The target is an excisionase from Pseudomonadota. The binder, an antibody Fv, is modelled against a site made mainly of two short helices and the loop between them.

Target sequence: MSTGTAPKTYRWVKLSKHCEETGDTPDAVHARRRKRVWTDGVQCRLGPDGNLYINPEEYNTWVESQPQQLHAHAA

Starting design: VH: QVQLVQSGAEVKKPGASVKVSCKASGYTSTRSLDHWVRQAPGQGLEWMGRILFFSGNTKYAPRLQDRVTMTRDTSTSTVYMELSSLRSEDTAVYYCARKYMGSVALYWGQGTTVTVSS VL: DVVMTQSPLSLPVTLGQPASISCKSSQSLEDDDGDSFLHWFQQRPGQSPRRLIYKASNRDSGVPDRFSGSGSGTDFTLKISRVEAEDVGVYYCMQQYSDNHTFGQGTRLEIK

Modelled complex:
Amino acid sequence: MSTGTAPKTYRWVKLSKHCEETGDTPDAVHARRRKRVWTDGVQCRLGPDGNLYINPEEYNTWVESQPQQLHAHAA
Amino acid sequence: QVQLVQSGAEVKKPGASVKVSCKASGYTSTRSLDHWVRQAPGQGLEWMGRILFFSGNTKYAPRLQDRVTMTRDTSTSTVYMELSSLRSEDTAVYYCARKYMGSVALYWGQGTTVTVSS
Amino acid sequence: DVVMTQSPLSLPVTLGQPASISCKSSQSLEDDDGDSFLHWFQQRPGQSPRRLIYKASNRDSGVPDRFSGSGSGTDFTLKISRVEAEDVGVYYCMQQYSDNHTFGQGTRLEIK
Repeated sequence: MSTGTAPKTYRWVKLSKHCEETGDTPDAVHARRRKRVWTDGVQCRLGPDGNLYINPEEYNTWVESQPQQLHAHAA
Repeated sequence: QVQLVQSGAEVKKPGASVKVSCKASGYTSTRSLDHWVRQAPGQGLEWMGRILFFSGNTKYAPRLQDRVTMTRDTSTSTVYMELSSLRSEDTAVYYCARKYMGSVALYWGQGTTVTVSS
Repeated sequence: DVVMTQSPLSLPVTLGQPASISCKSSQSLEDDDGDSFLHWFQQRPGQSPRRLIYKASNRDSGVPDRFSGSGSGTDFTLKISRVEAEDVGVYYCMQQYSDNHTFGQGTRLEIK
């Protein structure tokens, strides 16, 4: 039986919740994992229950490290 | 109560640009996800892109990514959508939609008609 | 791109009768958690769109319980148990499984 309490920090959240809150998508997450853009254990992690979990803090760090999409059509 | 108010109708010529604003009132959190959706006359809905209001991070529909820019102003709780190199097929009603983190609600602006004609 | 196909495209219904709208996607919208990233929207004449159902079966706040969503993976259904005059409009399914969110073509519901 579980302790009946959730962790006080939500360091790892399920993929569905992450996508719902941030506008990220399952397809994009899977692509980043396949292409090794994300490292398992850093931005994402497969849990013992078989679900994929996302670290919100590492997600935000990764987002902020990327070139802004404005550069894609600034020419 | 949350309201999204968009800027007024615009008439543009081909090749010009348009910038539509969407201002939120009634709730001031910066933790929101803002979308733009358009609808050409008599046609269905087309998703254009979204912006994470807090960070300014964007994702655009591939068909539009070379012409669309979304920005925001956190001090006024306003998002902007700019579409450049306008064509007649860009004639549409443009809608903004906002979801706040931790809320189930999705709020919509009233729509902004953009007409592109020669 | 994920293609969303709705049927029927036109749906005349008698007041008080049920209505059913199908949405099929070109790929599975089900994530690792078993959730399907399929949403349903209603657009009444002259109004902005309104989300009715999120993640296939979850009714948005303020949406009457006569609206229900079901399905998973690639096949989804929106049902209205008893159509009322205020239900006239166009209904869209939309996927958020991929970055390029895409809508179905829409189903126009009319009272006959």

All structures and binding outcomes here come from computation, not experiment. Numbering runs sequentially along each chain. Binder residues are marked HC (heavy chain) or LC (light chain), and unmarked residues are the target's. Each design is compared with the template, the best design so far.

## Design 1

Should LC Y97F bind worse than the template?

No, it is predicted to bind about the same, so tyrosine stays. Either ring in this CDR-L3 position rests against P26 and D27 and keeps a backbone-to-backbone hydrogen bond with D27. The hydroxyl appears dispensable.

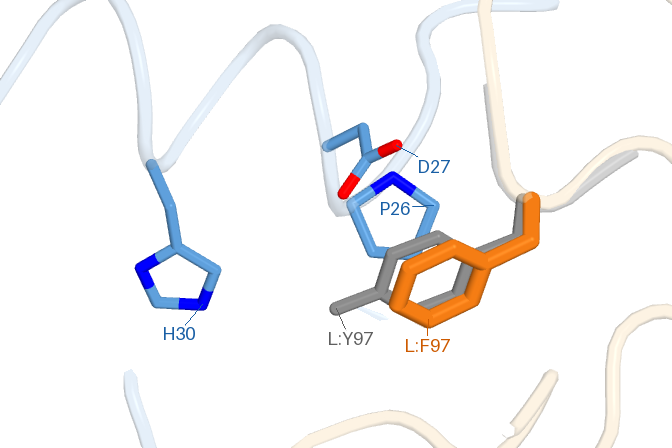
LC Y97F beside P26, D27 and H30, with the old side chain gray, the new one orange and target residues blue. In every panel, a dashed line is a polar contact in that particular model; the text counts only contacts that most of the models share.

## Design 2

What is the expected effect of LC F37W?

It is expected to enhance binding greatly, and this becomes the template. The CDR-L1 phenylalanine touches S16, C19 and P26, and tryptophan also reaches E20. Nearby, LC D31 and LC D33 gain hydrogen bonds to S16. The larger ring probably fills the space against the two helices better and helps seat the loop.

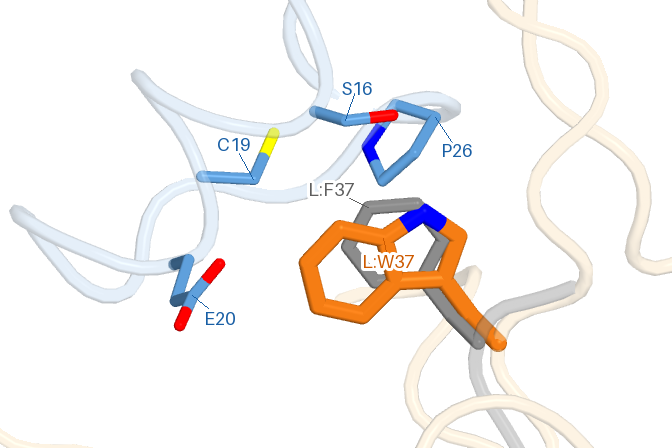
LC F37W with S16, C19, E20 and P26.

## Design 3

What would you anticipate from HC F53L, LC W37F and LC D99S?

A large decline in predicted binding, so none is kept. LC F37 gives up E20, and LC S99 only grazes T25, where aspartate made a hydrogen bond. HC position 53 has no stable contact either way. Undoing the tryptophan plausibly explains much of the loss.

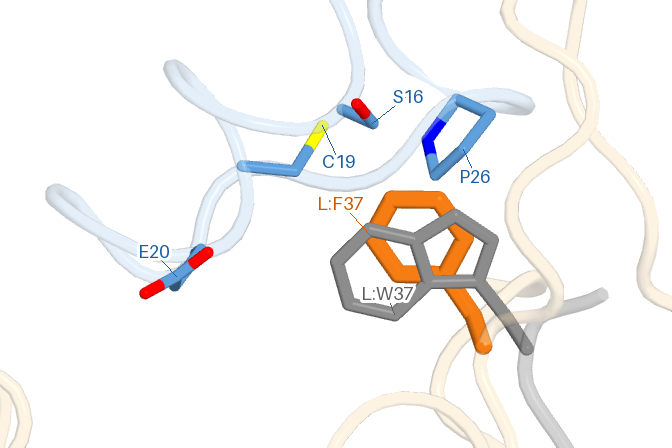
LC W37F with S16, C19, E20 and P26.

## Design 4

Do LC D32W, LC Y97R and LC D99S improve the fit?

No, predicted binding worsens sharply, and the template stands. There, LC D32 touches L15 and L52 and hydrogen-bonds to H30, LC Y97 covers P26 and D27, and LC D99 bonds to T25. The mutant cannot be placed reliably on the target, so its contacts offer no explanation.

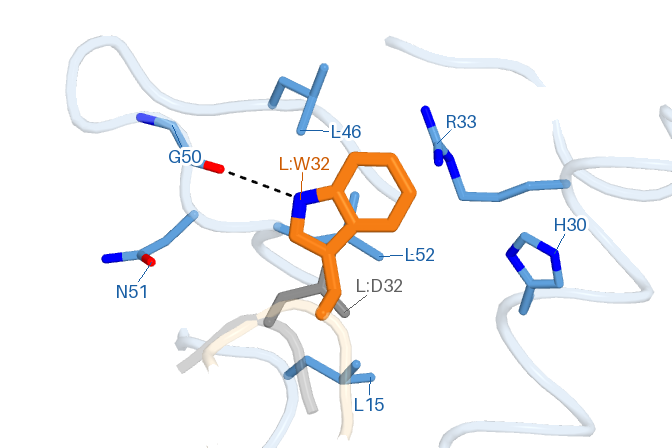
LC D32W with L15, H30, N51 and L52.

## Design 5

What follows from HC M101L, LC D33E and LC D35N?

Improvement, by prediction, and all three enter the template. LC E33 keeps the K14 contact and hydrogen bonds to S16, and now reaches N51, probably through its extra length. LC N35 loses the aspartate's bond to S16, while HC L101 lies against E21 as methionine did. Elsewhere, HC R50 gains a hydrogen bond to the G23 backbone. No single mutation can be credited.

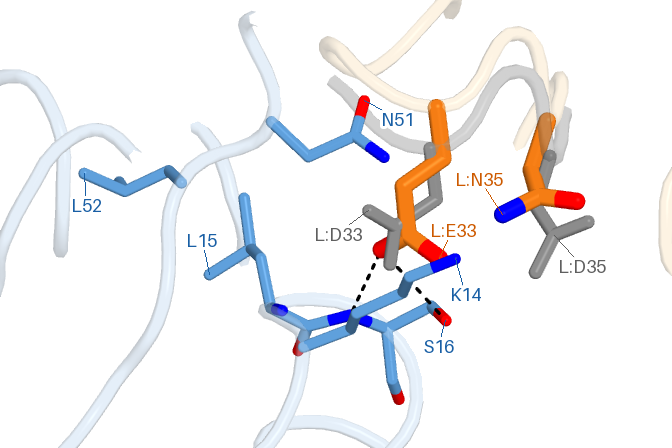
LC D33E and LC D35N with K14, S16 and N51.

## Design 6

Should LC D31R, LC D32G and LC Y97H weaken binding?

Yes, it is predicted to be far weaker, and they are dropped. The template's residues here touch P26, D27, N51 and L52, but the mutant's placement is too uncertain to compare. Removing two acids and adding arginine may suit the region near K14 poorly, and glycine may loosen CDR-L1.

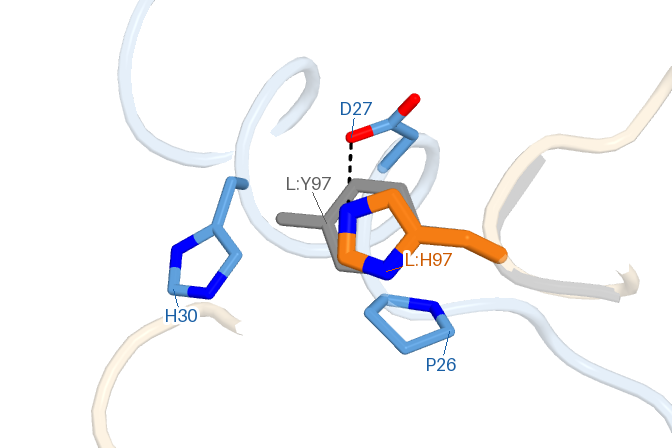
LC Y97H with P26, D27 and H30.

## Design 7

What effect is expected from HC L101N, LC E33Q and LC S98N?

They are expected to diminish binding greatly, so the template holds. Each new amide keeps its predecessor's neighbours: E21 for HC N101, K14 and N51 for LC Q33, and D27 for LC N98. HC R50 loses its bond to G23, but HC K99 gains a salt bridge with E21. These mixed changes do not readily explain so large a drop.

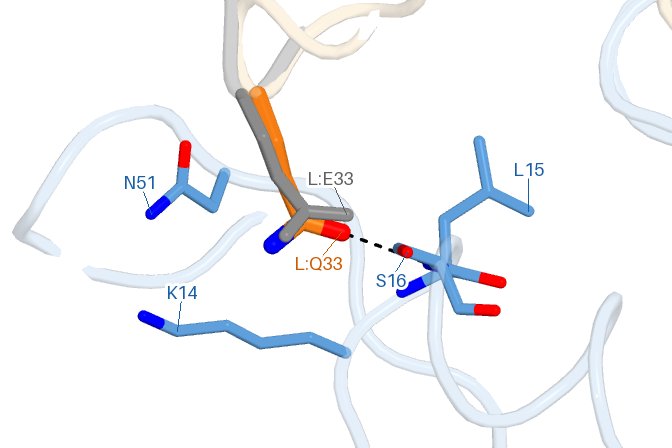
LC E33Q with K14, L15, S16 and N51.

## Design 8

If you tried HC S55F, what would you anticipate?

A decline in modelled binding, so it is not adopted. The CDR-H2 serine has no lasting contact, whereas phenylalanine reaches V63 and E64. Meanwhile, HC R50 lets go of G23 and LC D32 of N51. The new peripheral contact may pull the binder away from more useful ones.

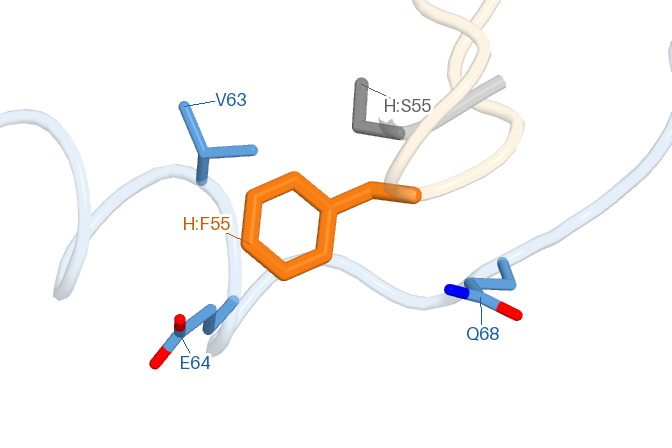
HC S55F with V63, E64 and Q68.

## Design 9

Do HC L33Y, HC T58K and LC S98D improve complementarity?

No, computed binding is much worse, and the template remains. HC Y33 adds T22 to leucine's G23 contact, and HC position 58 has no firm contact before or after. LC D98 puts a negative charge beside D27, making repulsion a plausible cause, though it is not tested alone.

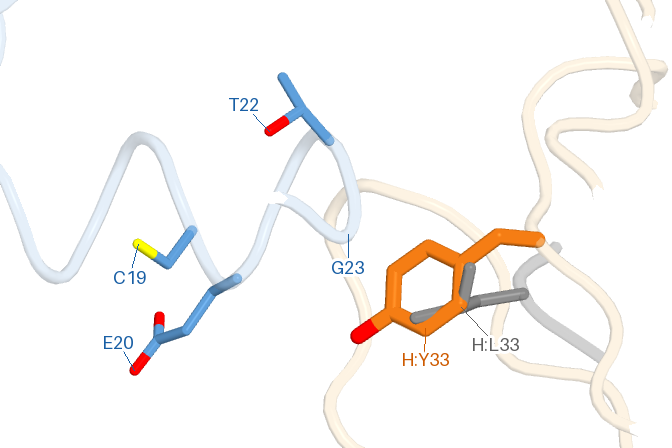
HC L33Y with C19, E20, T22 and G23.

## Design 10

Briefly, what is the consequence of HC R50N, LC E33H and LC S98Y?

A steep predicted decline, and all are discarded. The shorter HC N50 no longer holds G23. LC H33 touches more of the target, adding L15 and Y53, but gives up the hydrogen bonds to S16. LC Y98 stays against D27. The added contacts apparently fail to make up for those lost.

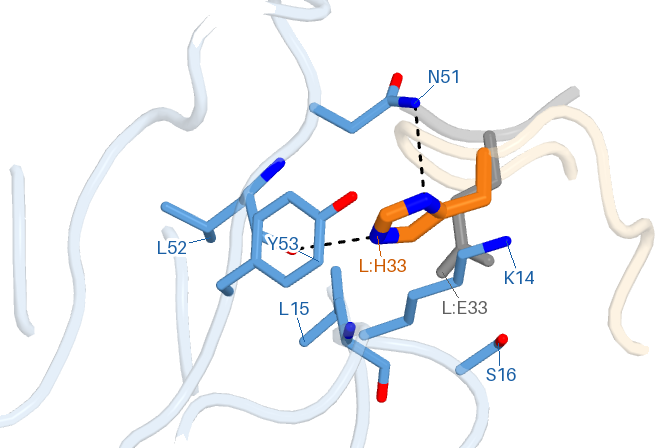
LC E33H with K14, L15, S16, N51, L52 and Y53.

## Design 11

Should a design with HC L52H, HC S55F and HC K99R bind worse than the template?

No, it is predicted to bind better, and it becomes the template. HC H52 settles against T22, which leucine only brushed. In CDR-H3, HC R99 hydrogen-bonds to the E20 backbone, perhaps because arginine reaches farther than lysine, while LC W37 loses its E20 contact. HC F55 has no persistent contact here and was unfavorable alone, so the gain may come from the other two or from the combination.

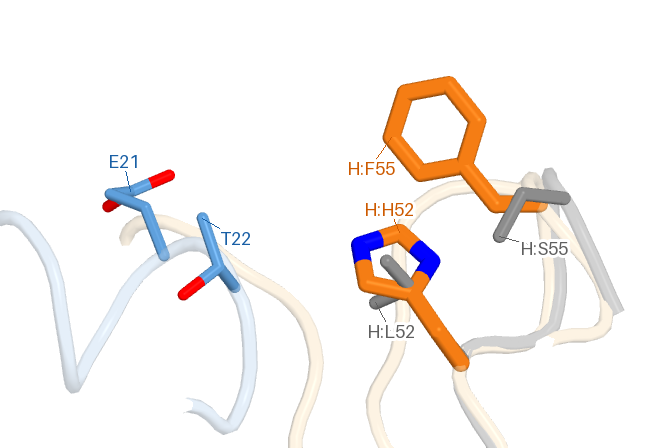
HC L52H and HC S55F with E21 and T22.

## Design 12

What is LC Y97F expected to do in this template?

It is expected to have essentially no effect, so tyrosine remains. The contacts with P26 and D27 and the backbone hydrogen bond all persist, again suggesting that the hydroxyl adds little.

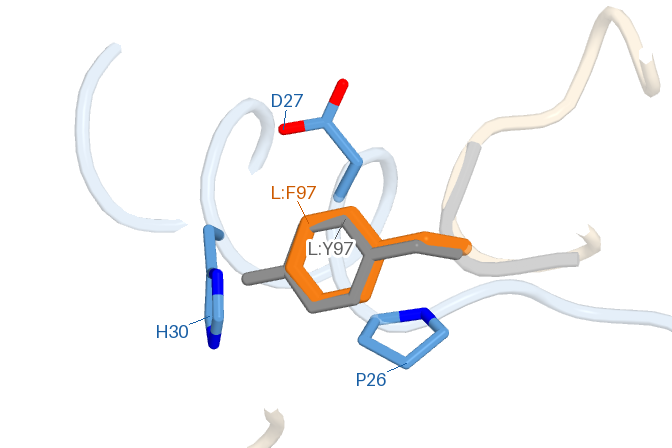
LC Y97F with P26, D27 and H30.

## Design 13

What outcome would you anticipate for HC R99Y?

A decline in predicted binding, so arginine stays. Tyrosine only skims E20 and loses the hydrogen bond to its backbone. A new salt bridge between HC R31 and E21 seems not to compensate. The rigid ring probably cannot place a hydrogen-bond donor where flexible arginine can.

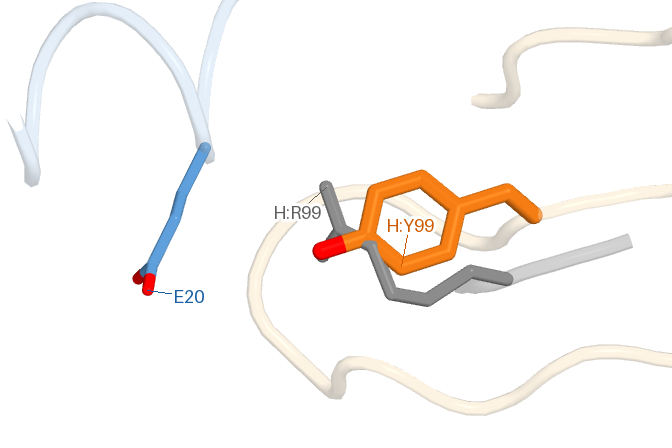
HC R99Y with E20.

## Design 14

Does LC Y97R complement the target better?

No, predicted binding worsens greatly, and it is rejected. Arginine keeps tyrosine's contacts and adds a salt bridge with D27, yet LC D32 no longer nestles against N51 and L52. A shift in CDR-L1, or the cost of partly burying a charge, may outweigh the new pairing.

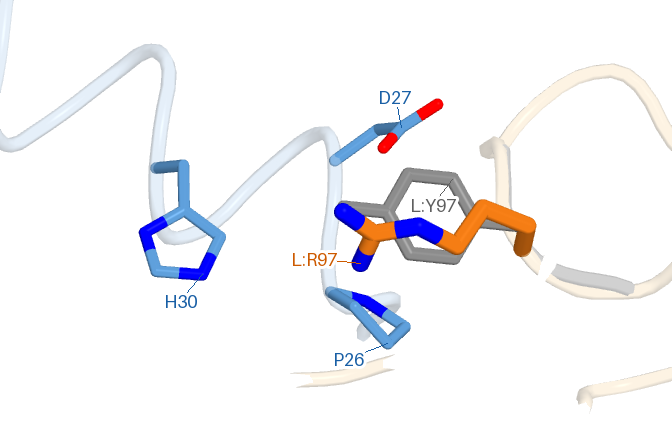
LC Y97R with P26, D27 and H30.

## Design 15

What does LC Y97A bring?

Decline, as modelled, leaving the template unchanged. Alanine keeps the backbone bond to D27 but no longer covers P26 and D27, while LC Q27 gains a hydrogen bond to D27. Together with the phenylalanine and arginine results, this suggests that an uncharged aromatic ring suits the position.

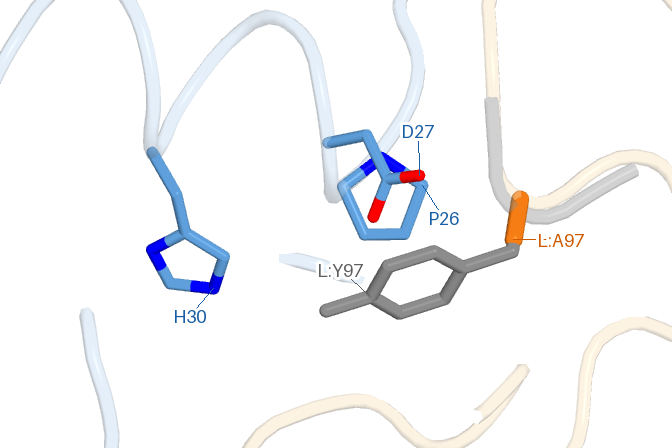
LC Y97A with P26, D27 and H30.

## The best design

Design 11 is best overall, with a confidently modelled interface and far better predicted binding than the start. It carries HC L52H, HC S55F, HC K99R, HC M101L, LC D33E, LC D35N and LC F37W.

Final design: VH: QVQLVQSGAEVKKPGASVKVSCKASGYTSTRSLDHWVRQAPGQGLEWMGRIHFFFGNTKYAPRLQDRVTMTRDTSTSTVYMELSSLRSEDTAVYYCARRYLGSVALYWGQGTTVTVSS VL: DVVMTQSPLSLPVTLGQPASISCKSSQSLEDDEGNSWLHWFQQRPGQSPRRLIYKASNRDSGVPDRFSGSGSGTDFTLKISRVEAEDVGVYYCMQQYSDNHTFGQGTRLEIK

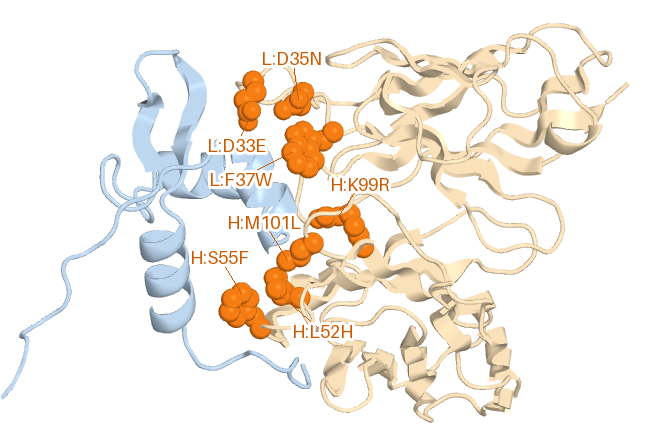
The final complex, with the target pale blue, the binder pale orange and side chains that differ from the start as orange spheres.

## What does this target want from a binder?

The predictions favor aromatic rings around P26: tryptophan at LC 37, which also covers S16 and C19, and tyrosine or phenylalanine at LC 97. Single mutations support both choices, and also favor arginine over tyrosine at HC 99, facing the E20 backbone.

The favored design surrounds these with polar contacts. LC E33 bonds to S16, LC D32 to the L52 backbone, LC D99 to T25 and HC R50 to the G23 backbone, while LC K55 pairs with E20. HC H52 and HC L101 rest on T22 and E21. None of these positions is tested alone, so their individual worth is less certain.

The predictions disfavor shrinking LC W37 or placing alanine or arginine at LC 97. More tentatively, they disfavor an acid at LC 98 beside D27 and the removal of acids from LC 31 to 33. An added contact or salt bridge can accompany weaker predicted binding, so each must be weighed against what the rest of the interface loses.